# Changing a nanobody against an HhH-GPD family protein

The target is an HhH-GPD family protein from Candidatus Kaiserbacteria, possibly a single domain of it.

Target sequence: MPWRRTKDPYRILVSEVMLQQTQVSRVSKKYREFLNAYPAVRTLAKAPLADVLRVWSGLGYNRRAKFLYDAAKK

Starting nanobody, numbered sequentially along the chain: QVQLQESGGGLVQPGGSLRLSCAASGSISSFLVMGWYRQDPGKGRELVALINSSGGTLYAGSVKGRFTISRDNAKNTVYLEMSSLKPEDTAVYYCNALRLDPSDRLEQFWGQGTQVTVSS

Predicted complex (target, then binder):
């Protein structure tokens, strides 16, 4: 699993949030896509929320994406 | 530099309640995310609950409806109110906090843990 190979707190946070209420098999692909689009907290903070939700599409439970987005906007 | 100190753990019977506290040595308003993880002996740490700077919360499925995370910025403290406790909730509970360092990388802080034991 790609999130097992990192000690980066940002990447770990992303994986932990995605794994809530989503099967591991679905998370593997979306994790890579999300981190390719938003490799750092500041990249996520600068994105329009609509774009973040489009990248999140397929995982469901959009409040998880909103949680990450709102944390990053700080 | 930031220190997190957990308290409120202990022994409780099934169905009981506990409130965990995590006091920070500095302002918690600077943290993007704070939360609680728990760990059984010989296993990795498992997410329990998260709270972000806007007051948004997330819970692990196993605790949703029974546990509540909250924070008090004036007291620099995050709480985990646990109710309807089960033997499966027995673990060491760790407070965790994430903040941006001057290089805009997330910096992670952990408390030393507090033991919660649910047993008859």
């Amino acid at each position: 699993m790609p999130w097992r190979r990192t000690k980066d707190p940002y990447r770990i946070l992303v994986s932990e949030v995605m794994l809530q209420q989503t099967q591991v098999s679905r998370v593997s692909k979306k994790y890579r896509e999300f981190l390719n689009a938003y490799p750092a907290v500041r990249t996520l903070a600068k994105a329009p929320l609509a774009d973040v939700l489009r990248v999140w599409s397929g995982l469901g439970y959009n409040r998880r994406a909103k949680f990450l987005y709102d944390a990053a906007k700080k | 530099q930031v220190q997190l100190q957990e308290s409120g753990g202990g022994l409780v019977q099934p169905g009981g309640s506990l409130r965990l506290s995590c006091a920070a040595s500095g302002s918690i308003s600077s943290f993007l995310v704070m939360g609680w993880y728990r760990q059984d002996p010989g296993k990795g740490r498992e997410l329990v609950a998260l709270i972000n700077s806007s007051g948004g919360t997330l819970y692990a499925g196993s605790v949703k409806g029974r546990f509540t995370i909250s924070r008090d910025n004036a007291k620099n403290t995050v709480y985990l109110e646990m109710s309807s406790l089960k033997p499966e909730d027995t673990a060491v509970y760790y407070c965790n906090a994430l903040r941006l360092d001057p290089s805009d990388r997330l910096e992670q802080f952990w408390g030393q843990g507090t033991q919660v034991t649910v047993s008859s």

All structures and outcomes here are computed predictions, plausible but untested by experiment.

## Round 1: I51W + G56R + L98V

Q: The binder's Ile51 and Gly56 graze target Phe67, and its Leu98 rests on target Leu13. What does I51W + G56R + L98V do?

A: Predicted affinity is far lower, so the starting design remains the incumbent, the best so far. No reliable binding pose emerges. Tryptophan and arginine may crowd the binder's CDR2 loop, while valine shortens a hydrophobic contact.

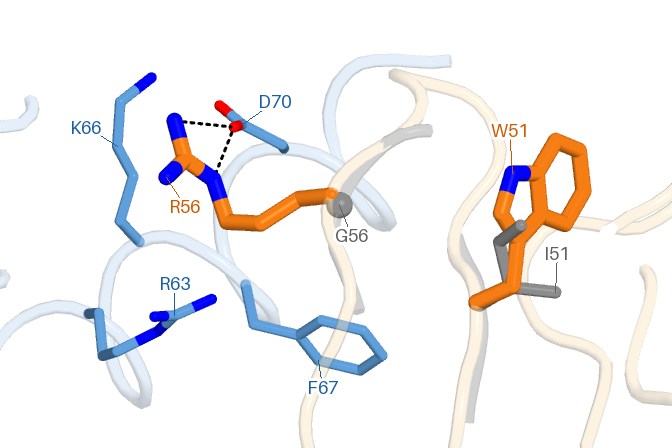
G56R + I51W near target Arg63, Lys66, Phe67 and Asp70, with old side chains gray, new ones orange and target residues blue. Here and below, any dashes link polar atoms that lie close in one sampled model; the text goes by what most predictions agree on, which may be fewer bonds.

## Round 2: L32Y + N52F + L100I + D104S

Q: Binder Leu32 and Asn52 meet target Ala71, with the asparagine also hydrogen-bonding to target Phe67's backbone. Binder Leu100 touches target Val41, and binder Asp104 pairs with target Arg42. What if all four change?

A: The variant has much lower predicted affinity and cannot be placed with confidence. Phenylalanine cannot supply the hydrogen bond, nor serine the salt bridge, and either loss could matter.

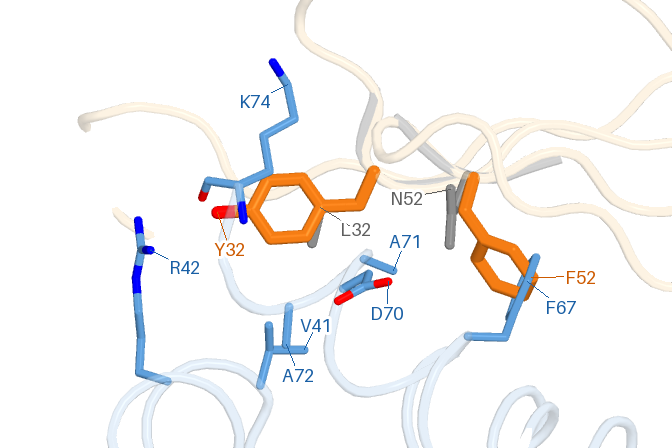
L32Y + N52F overlaid on the earlier pose, near target Phe67, Ala71 and Lys74.

## Round 3: S30A + L50I + S53E

Q: Binder Ser30 and Ser53 lie by target Lys74, and binder Leu50 leans on target Phe67. How do their replacements fare?

A: Predicted affinity comes out lower. The new residues keep the same partners, but binder Leu47 loses target Gln20. Isoleucine, branching nearer the backbone, may shift the fit.

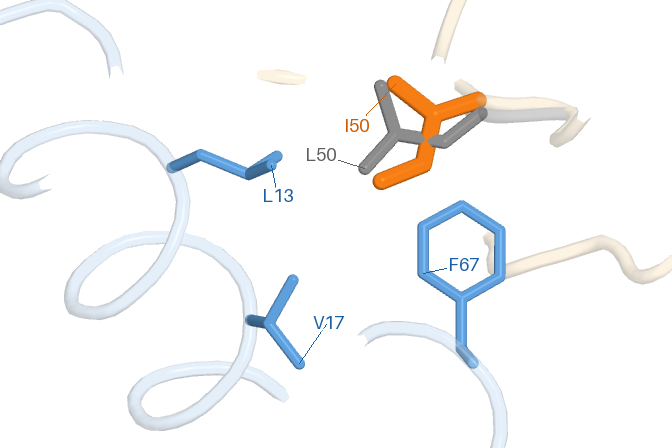
L50I beside target Leu13, Val17 and Phe67.

## Round 4: V33Q + I51L + S54G + D104N

Q: Binder Val33 sits against target Leu13 and Phe67. Binder Ile51 and Ser54 skim target Phe67 and Asp70 respectively, while binder Asp104 pairs with target Arg42. What follows from changing them?

A: Far lower predicted affinity, with no dependable pose. Glutamine brings a polar group to a greasy patch and asparagine removes a paired charge, both plausible costs.

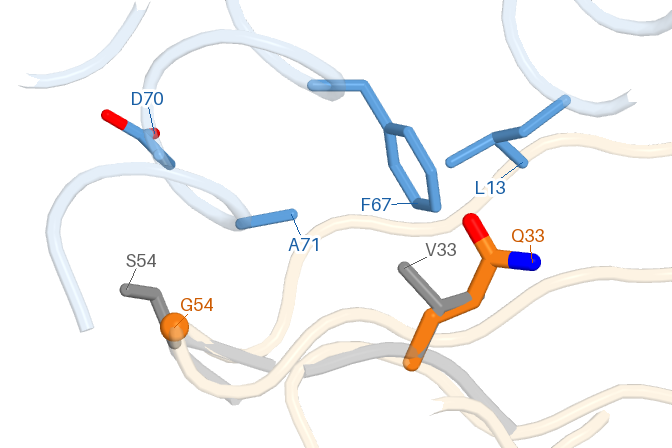
V33Q + S54G on the earlier pose, with target Leu13, Phe67, Asp70 and Ala71.

## Round 5: S29E + L58N + Y59R

Q: Binder Ser29's backbone hydrogen-bonds to target Lys74, binder Leu58 nestles among target Val17, Arg64 and Phe67, and binder Tyr59 brushes target Gln20. What do more polar residues do here?

A: They leave predicted affinity much lower and the pose uncertain. Losing leucine's hydrophobic cover over the target is a reasonable suspect.

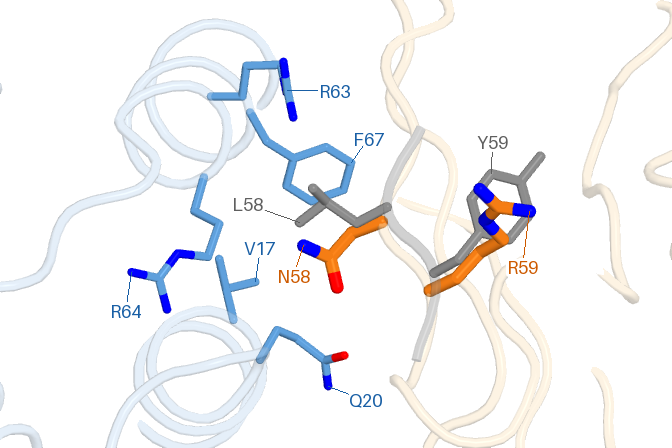
L58N + Y59R near target Val17, Gln20, Arg64 and Phe67.

## Round 6: L32M + N52E + Y59S + L98M

Q: Binder Leu32, Asn52, Tyr59 and Leu98 lie by target Ala71, Phe67, Gln20 and Leu13 respectively. How does this combination compare?

A: Predicted affinity is far lower than the incumbent's, and no clear pose forms. Charged glutamate may be at fault: it cannot donate asparagine's hydrogen bond and would sit near the target's acidic Asp70.

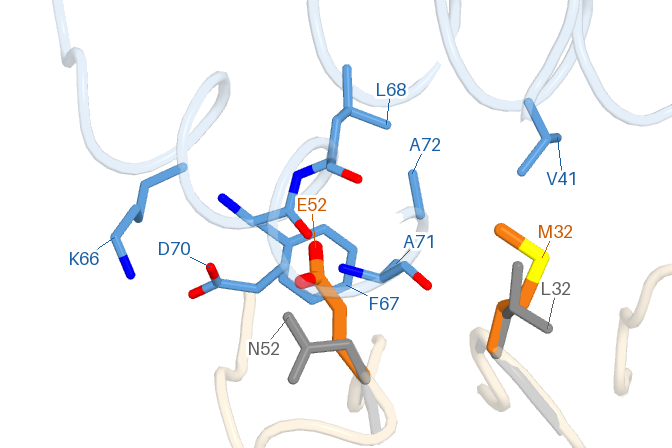
L32M + N52E superimposed on the earlier pose, near target Phe67, Asp70 and Ala71.

## Round 7: S30T + V33Y + L58F

Q: Binder Ser30 skims target Lys74, while binder Val33 and Leu58 both contact target Phe67. What happens with a threonine and two aromatic rings?

A: The result is sharply lower predicted affinity, without a trustworthy pose. Rings may be too bulky for spaces that valine and leucine fill.

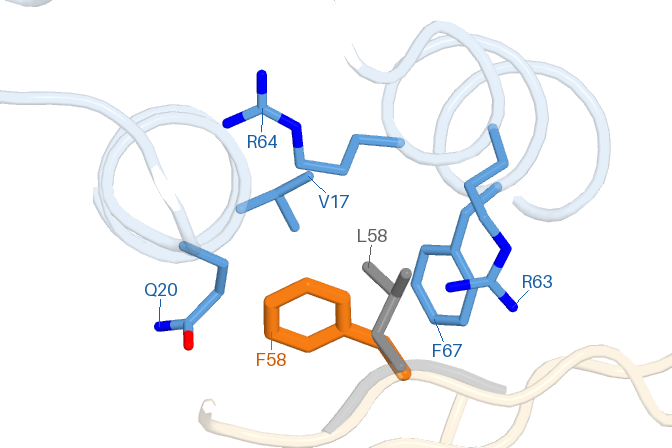
L58F laid onto the earlier pose, among target Val17, Arg64 and Phe67.

## Round 8: S30D + V33Y + L50A + T57L

Q: Binder Ser30 borders target Lys74, binder Val33 and Leu50 touch target Phe67, and binder Thr57's backbone hydrogen-bonds to target Arg63. What comes of replacing them?

A: Predicted affinity is much lower, and the binding geometry is unresolved. Tyrosine may crowd the patch around target Phe67 while alanine leaves a gap.

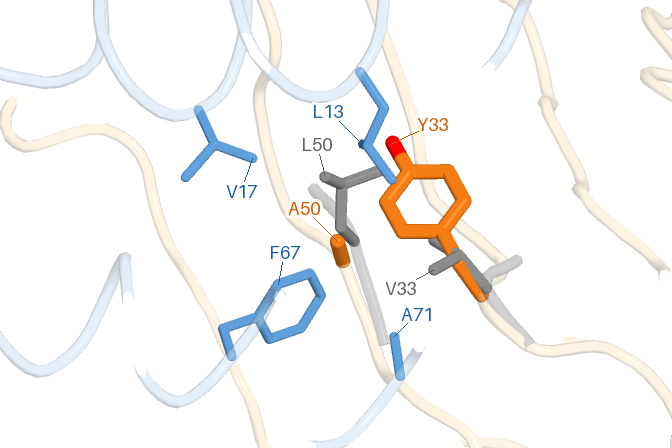
V33Y + L50A with target Leu13, Val17, Phe67 and Ala71.

## Round 9: S54D + Y59F + L98I + L106K

Q: Binder Ser54, Tyr59 and Leu98 neighbor target Asp70, Gln20 and Leu13 respectively. Binder Leu106 covers target Pro9, Tyr10 and Val41. Where do these changes lead?

A: To far lower predicted affinity and no settled pose. Lysine would put a charge on a hydrophobic surface, and aspartate could repel target Asp70.

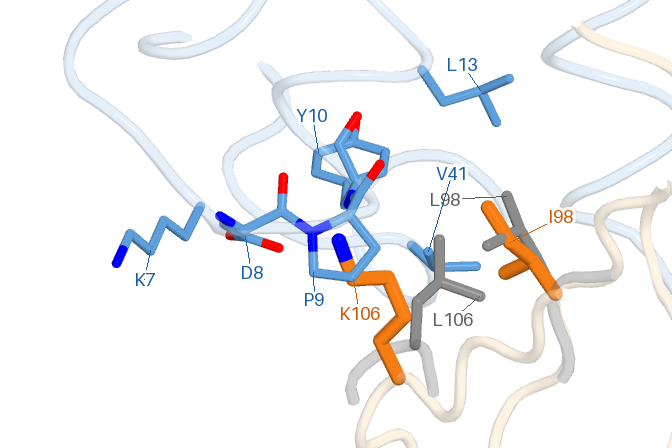
L106K + L98I on the earlier pose, near target Pro9, Tyr10, Leu13 and Val41.

## Round 10: S53A + S54A + L98I + D104E

Q: Binder Ser53, Ser54, Leu98 and Asp104 face target Lys74, Asp70, Leu13 and Arg42 respectively. What do chemically similar replacements do?

A: Predicted affinity is lower. Binder Glu104 keeps the salt bridge but no longer lies snugly against target Arg42, and binder Leu100 loses target Val41. The longer acid may displace the binder's CDR3 loop.

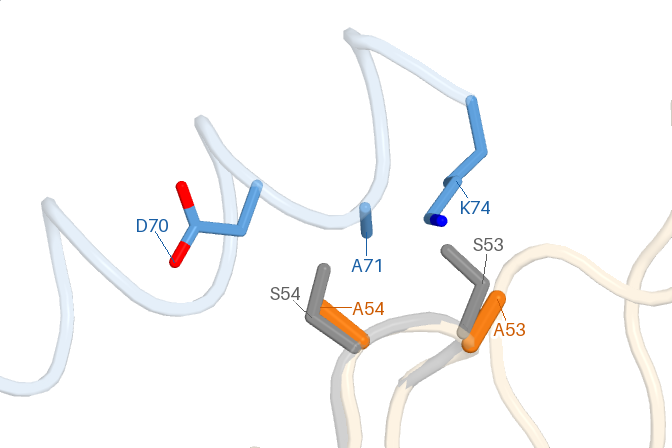
S53A + S54A beside target Asp70, Ala71 and Lys74.

## Round 11: L32M + L50M + Q108I

Q: Binder Leu32 touches target Ala71 and Lys74, while binder Leu50 and Gln108 meet target Phe67 and Pro9 respectively. How do two methionines and an isoleucine compare?

A: They give lower predicted affinity. Binder Met32 trades target Lys74 for Val41 and Ala72, binder Met50 adds target Leu13 and Val17, and binder Ile108 stays on target Pro9. These broader contacts do not explain the decline.

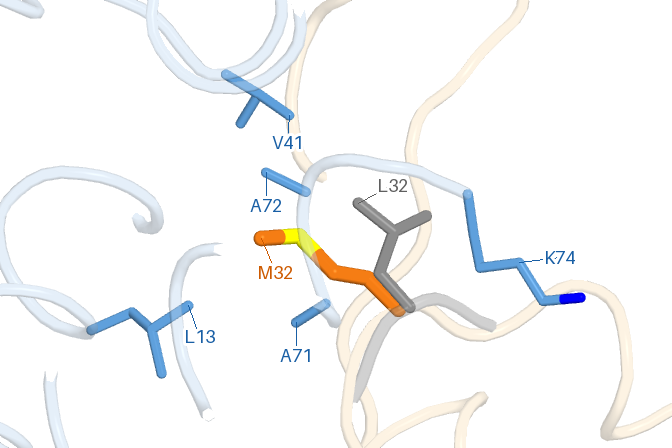
L32M among target Val41, Ala71, Ala72 and Lys74.

## Round 12: T57I + L58R + D104R

Q: Binder Thr57 hydrogen-bonds to target Arg63, binder Leu58 meets target Val17, Arg64 and Phe67, and binder Asp104 pairs with target Arg42. What if an isoleucine and two arginines replace them?

A: Predicted affinity ends up far lower, with no credible pose. Both new arginines would face target arginines, making repulsion a likely contributor.

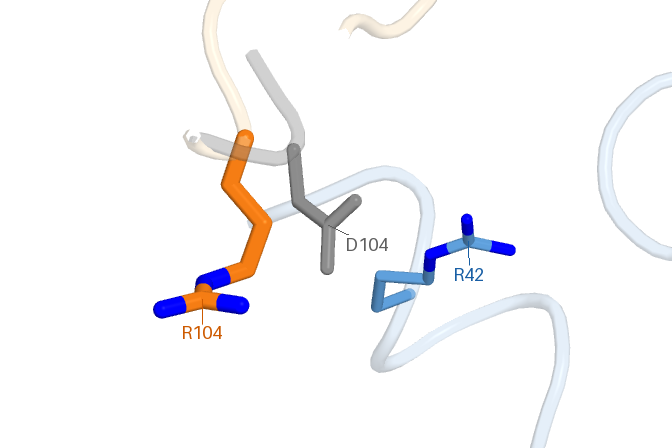
D104R overlaid on the earlier pose, beside target Arg42.

## Round 13: F31Y + L32M + L106F

Q: Binder Phe31 and Leu32 adjoin target Lys74, and binder Leu106 rests on target Pro9, Tyr10 and Val41. What is the effect of changing this trio?

A: Much lower predicted affinity. Without a reliable pose the cause is uncertain, though a rigid ring may fit poorly at binder position 106.

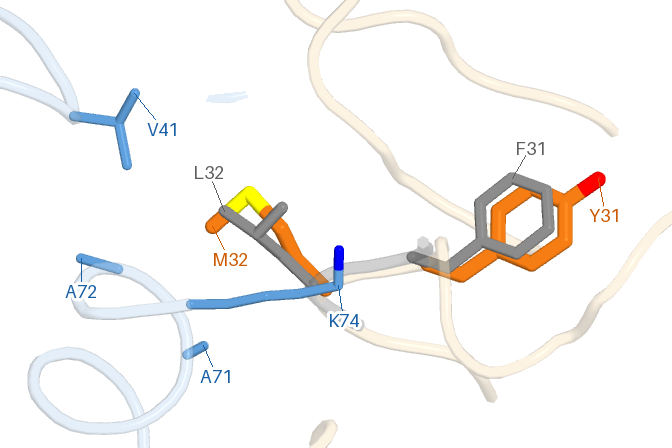
L32M + F31Y near target Val41, Ala71, Ala72 and Lys74.

## Round 14: S29Q + S30Q + L58Y + L98W

Q: Binder Ser29 and Ser30 sit by target Lys74, binder Leu58 against target Val17, Arg64 and Phe67, and binder Leu98 on target Leu13. What if all four grow?

A: Predicted affinity is far lower and the binder's placement unclear. Large aromatics may overfill the leucine sites. The starting design is still the incumbent.

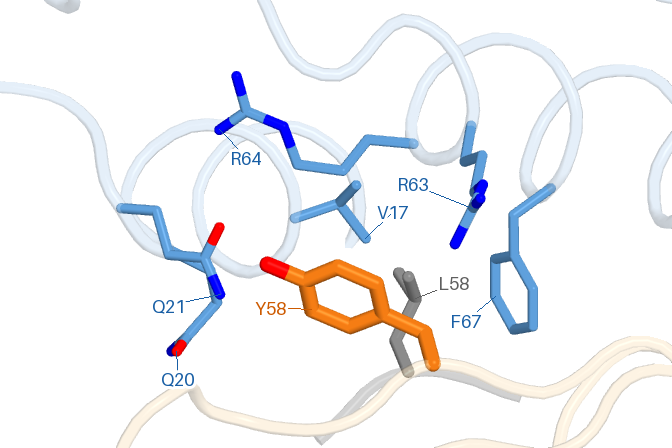
L58Y among target Val17, Gln20, Arg64 and Phe67.

## Round 15: S53G + G56A + Y59N + Q108W

Q: Binder Ser53 contacts target Lys74, binder Gly56 and Tyr59 graze target Phe67 and Gln20 respectively, and binder Gln108 rests on target Pro9. How does this set fare?

A: Predicted affinity is higher, and all four changes enter the new incumbent. Binder Trp108 spreads across target Pro9, Ile12 and Leu13 and hydrogen-bonds to the proline's backbone. The other new residues make only light contact. Elsewhere, binder Tyr37 gains a hydrogen bond to target Glu16, while binder Leu100 loses target Val41.

Tryptophan's broad ring and NH group plausibly suit this stretch of helix, but its contribution is not isolated.

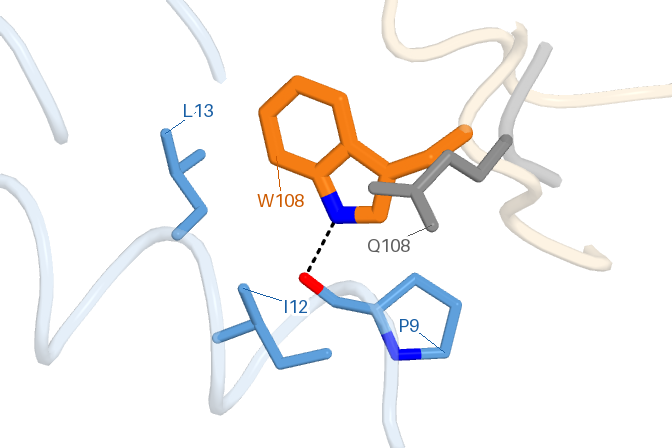
Q108W beside target Pro9, Ile12 and Leu13.

## Round 16: S29P + N59H + E107M

Q: The new incumbent's Ser29, Asn59 and Glu107 lightly touch target Lys74, Gln20 and Pro9 respectively. What does replacing them do?

A: Predicted affinity is essentially unchanged, so the incumbent stays. Binder Pro29 has no lasting contact, and the histidine and methionine remain peripheral, which probably explains the indifference.

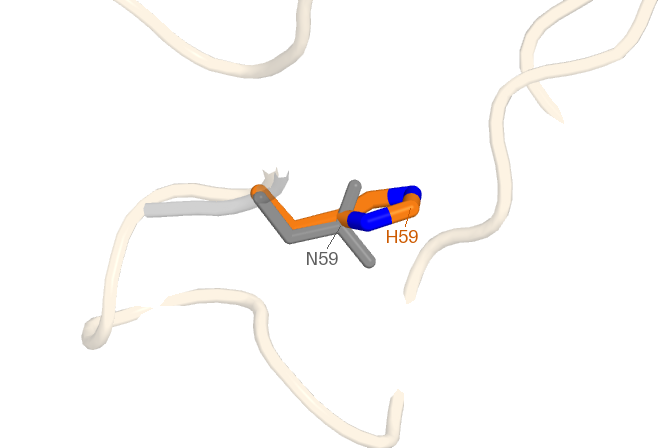
N59H, with no target residue close enough to draw.

## Round 17: S29P + L50I + T57K

Q: Binder Ser29 brushes target Lys74, binder Leu50 leans on target Phe67, and binder Thr57's backbone hydrogen-bonds to target Arg63. What happens when they change together?

A: This variant's predicted affinity is lower. Binder Ile50 keeps its partner, but binder Pro29 has no stable contact and binder Lys57 loses the hydrogen bond. Lysine may be repelled by target Arg63, and L50I, shared with round 3, is also suspect.

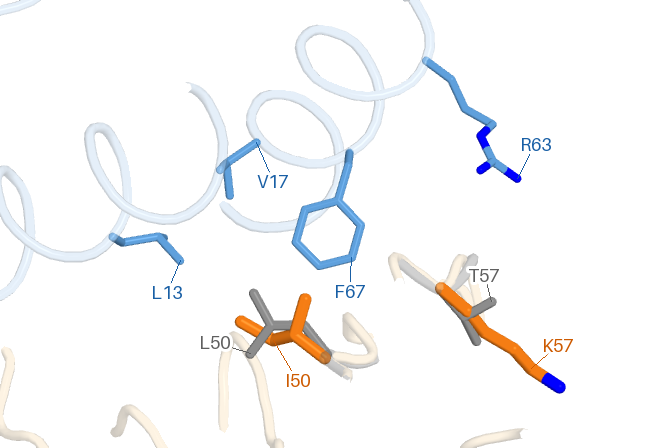
L50I + T57K near target Leu13, Val17, Arg63 and Phe67.

## Round 18: N52T + L98M + L106M

Q: Binder Asn52 touches target Ala71 and hydrogen-bonds to target Phe67's backbone. Binder Leu98 covers target Leu13, and binder Leu106 covers target Pro9, Tyr10 and Val41. What do a threonine and two methionines bring?

A: Higher predicted affinity, and all three are carried into the incumbent. Binder Thr52 sits against target Phe67, Asp70 and Ala71, and both it and binder Ser54 hydrogen-bond to that aspartate. The methionines keep the leucines' partners. Binder Leu32 gains target Val41 and Lys74, though binder Val33 loses its packing and binder Tyr37 its hydrogen bond.

Small hydroxyl groups may suit the target's carboxylate, and flexible methionines may ease the fit. Credit belongs to the set, since L98M also appears in round 6's steep decline.

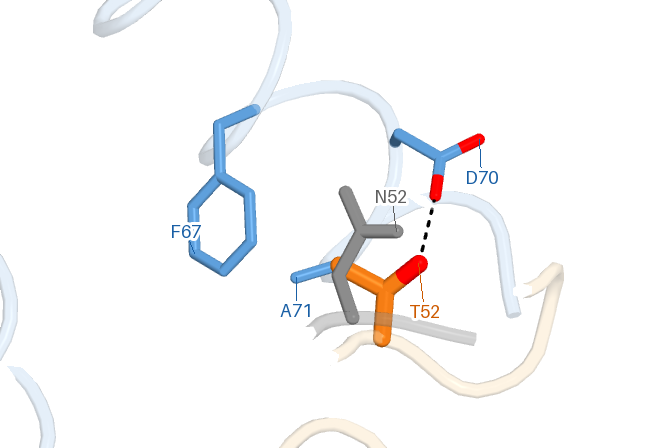
N52T beside target Phe67, Asp70 and Ala71.

## Round 19: S29G + S30D + L100V

Q: Binder Ser29's backbone now hydrogen-bonds to target Lys74, which binder Ser30 grazes. Binder Leu100 rests on target Val41 and Arg42. How do their replacements compare?

A: Predicted affinity is lower, and the incumbent holds. Binder Gly29 loses the hydrogen bond, binder Asp30 finds no consistent partner, and binder Val100 hardly reaches the target. Binder Leu32 and Ala56 also lose contacts. Gains at target Glu16 and Gln20 apparently fail to compensate.

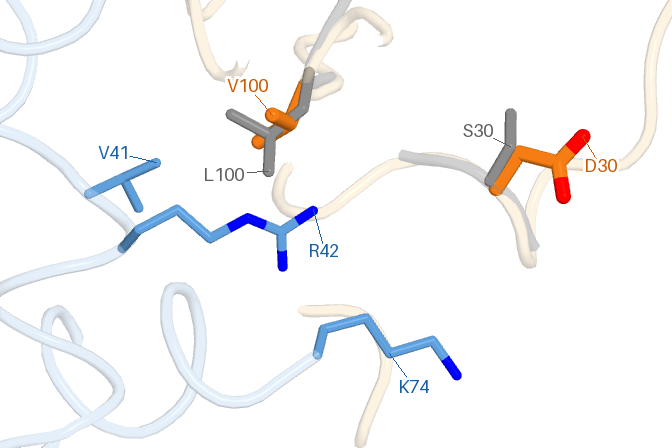
L100V + S30D with target Val41, Arg42 and Lys74.

## The final design

The best design comes from round 18 and carries N52T + S53G + G56A + Y59N + L98M + L106M + Q108W. Its predicted affinity is far higher than the starting nanobody's, with moderate confidence in the modelled interface.

Final sequence: QVQLQESGGGLVQPGGSLRLSCAASGSISSFLVMGWYRQDPGKGRELVALITGSGATLNAGSVKGRFTISRDNAKNTVYLEMSSLKPEDTAVYYCNAMRLDPSDRMEWFWGQGTQVTVSS

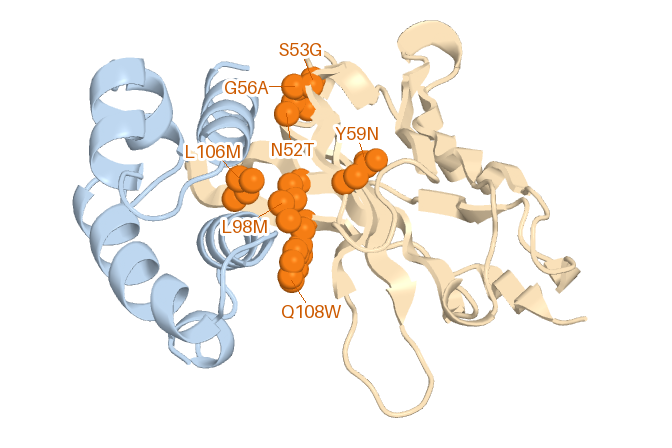
The final complex, with the target pale blue, the binder pale orange and changed side chains as orange spheres.

## What this target wants

The predictions favor hydrophobic side chains of the appropriate shape on the target's helices. Binder Leu50 and Leu58 cover target Phe67, and binder Leu32 and Leu100 meet target Val41. Binder Met98 lies on target Leu13, binder Met106 on target Pro9, Tyr10 and Val41, and the broad binder Trp108 on target Pro9 and Ile12.

They also favor polar partners for the target's charges: binder Thr52 and Ser54 for target Asp70, binder Asp104 for target Arg42, and binder Ser29's backbone for target Lys74.

On the binder, the predictions argue against aromatic or polar replacements at 33 and 58, phenylalanine or glutamate at 52, lysine or phenylalanine at 106, and replacing Leu50 or Asp104. Because every round combines changes, each preference remains an inference.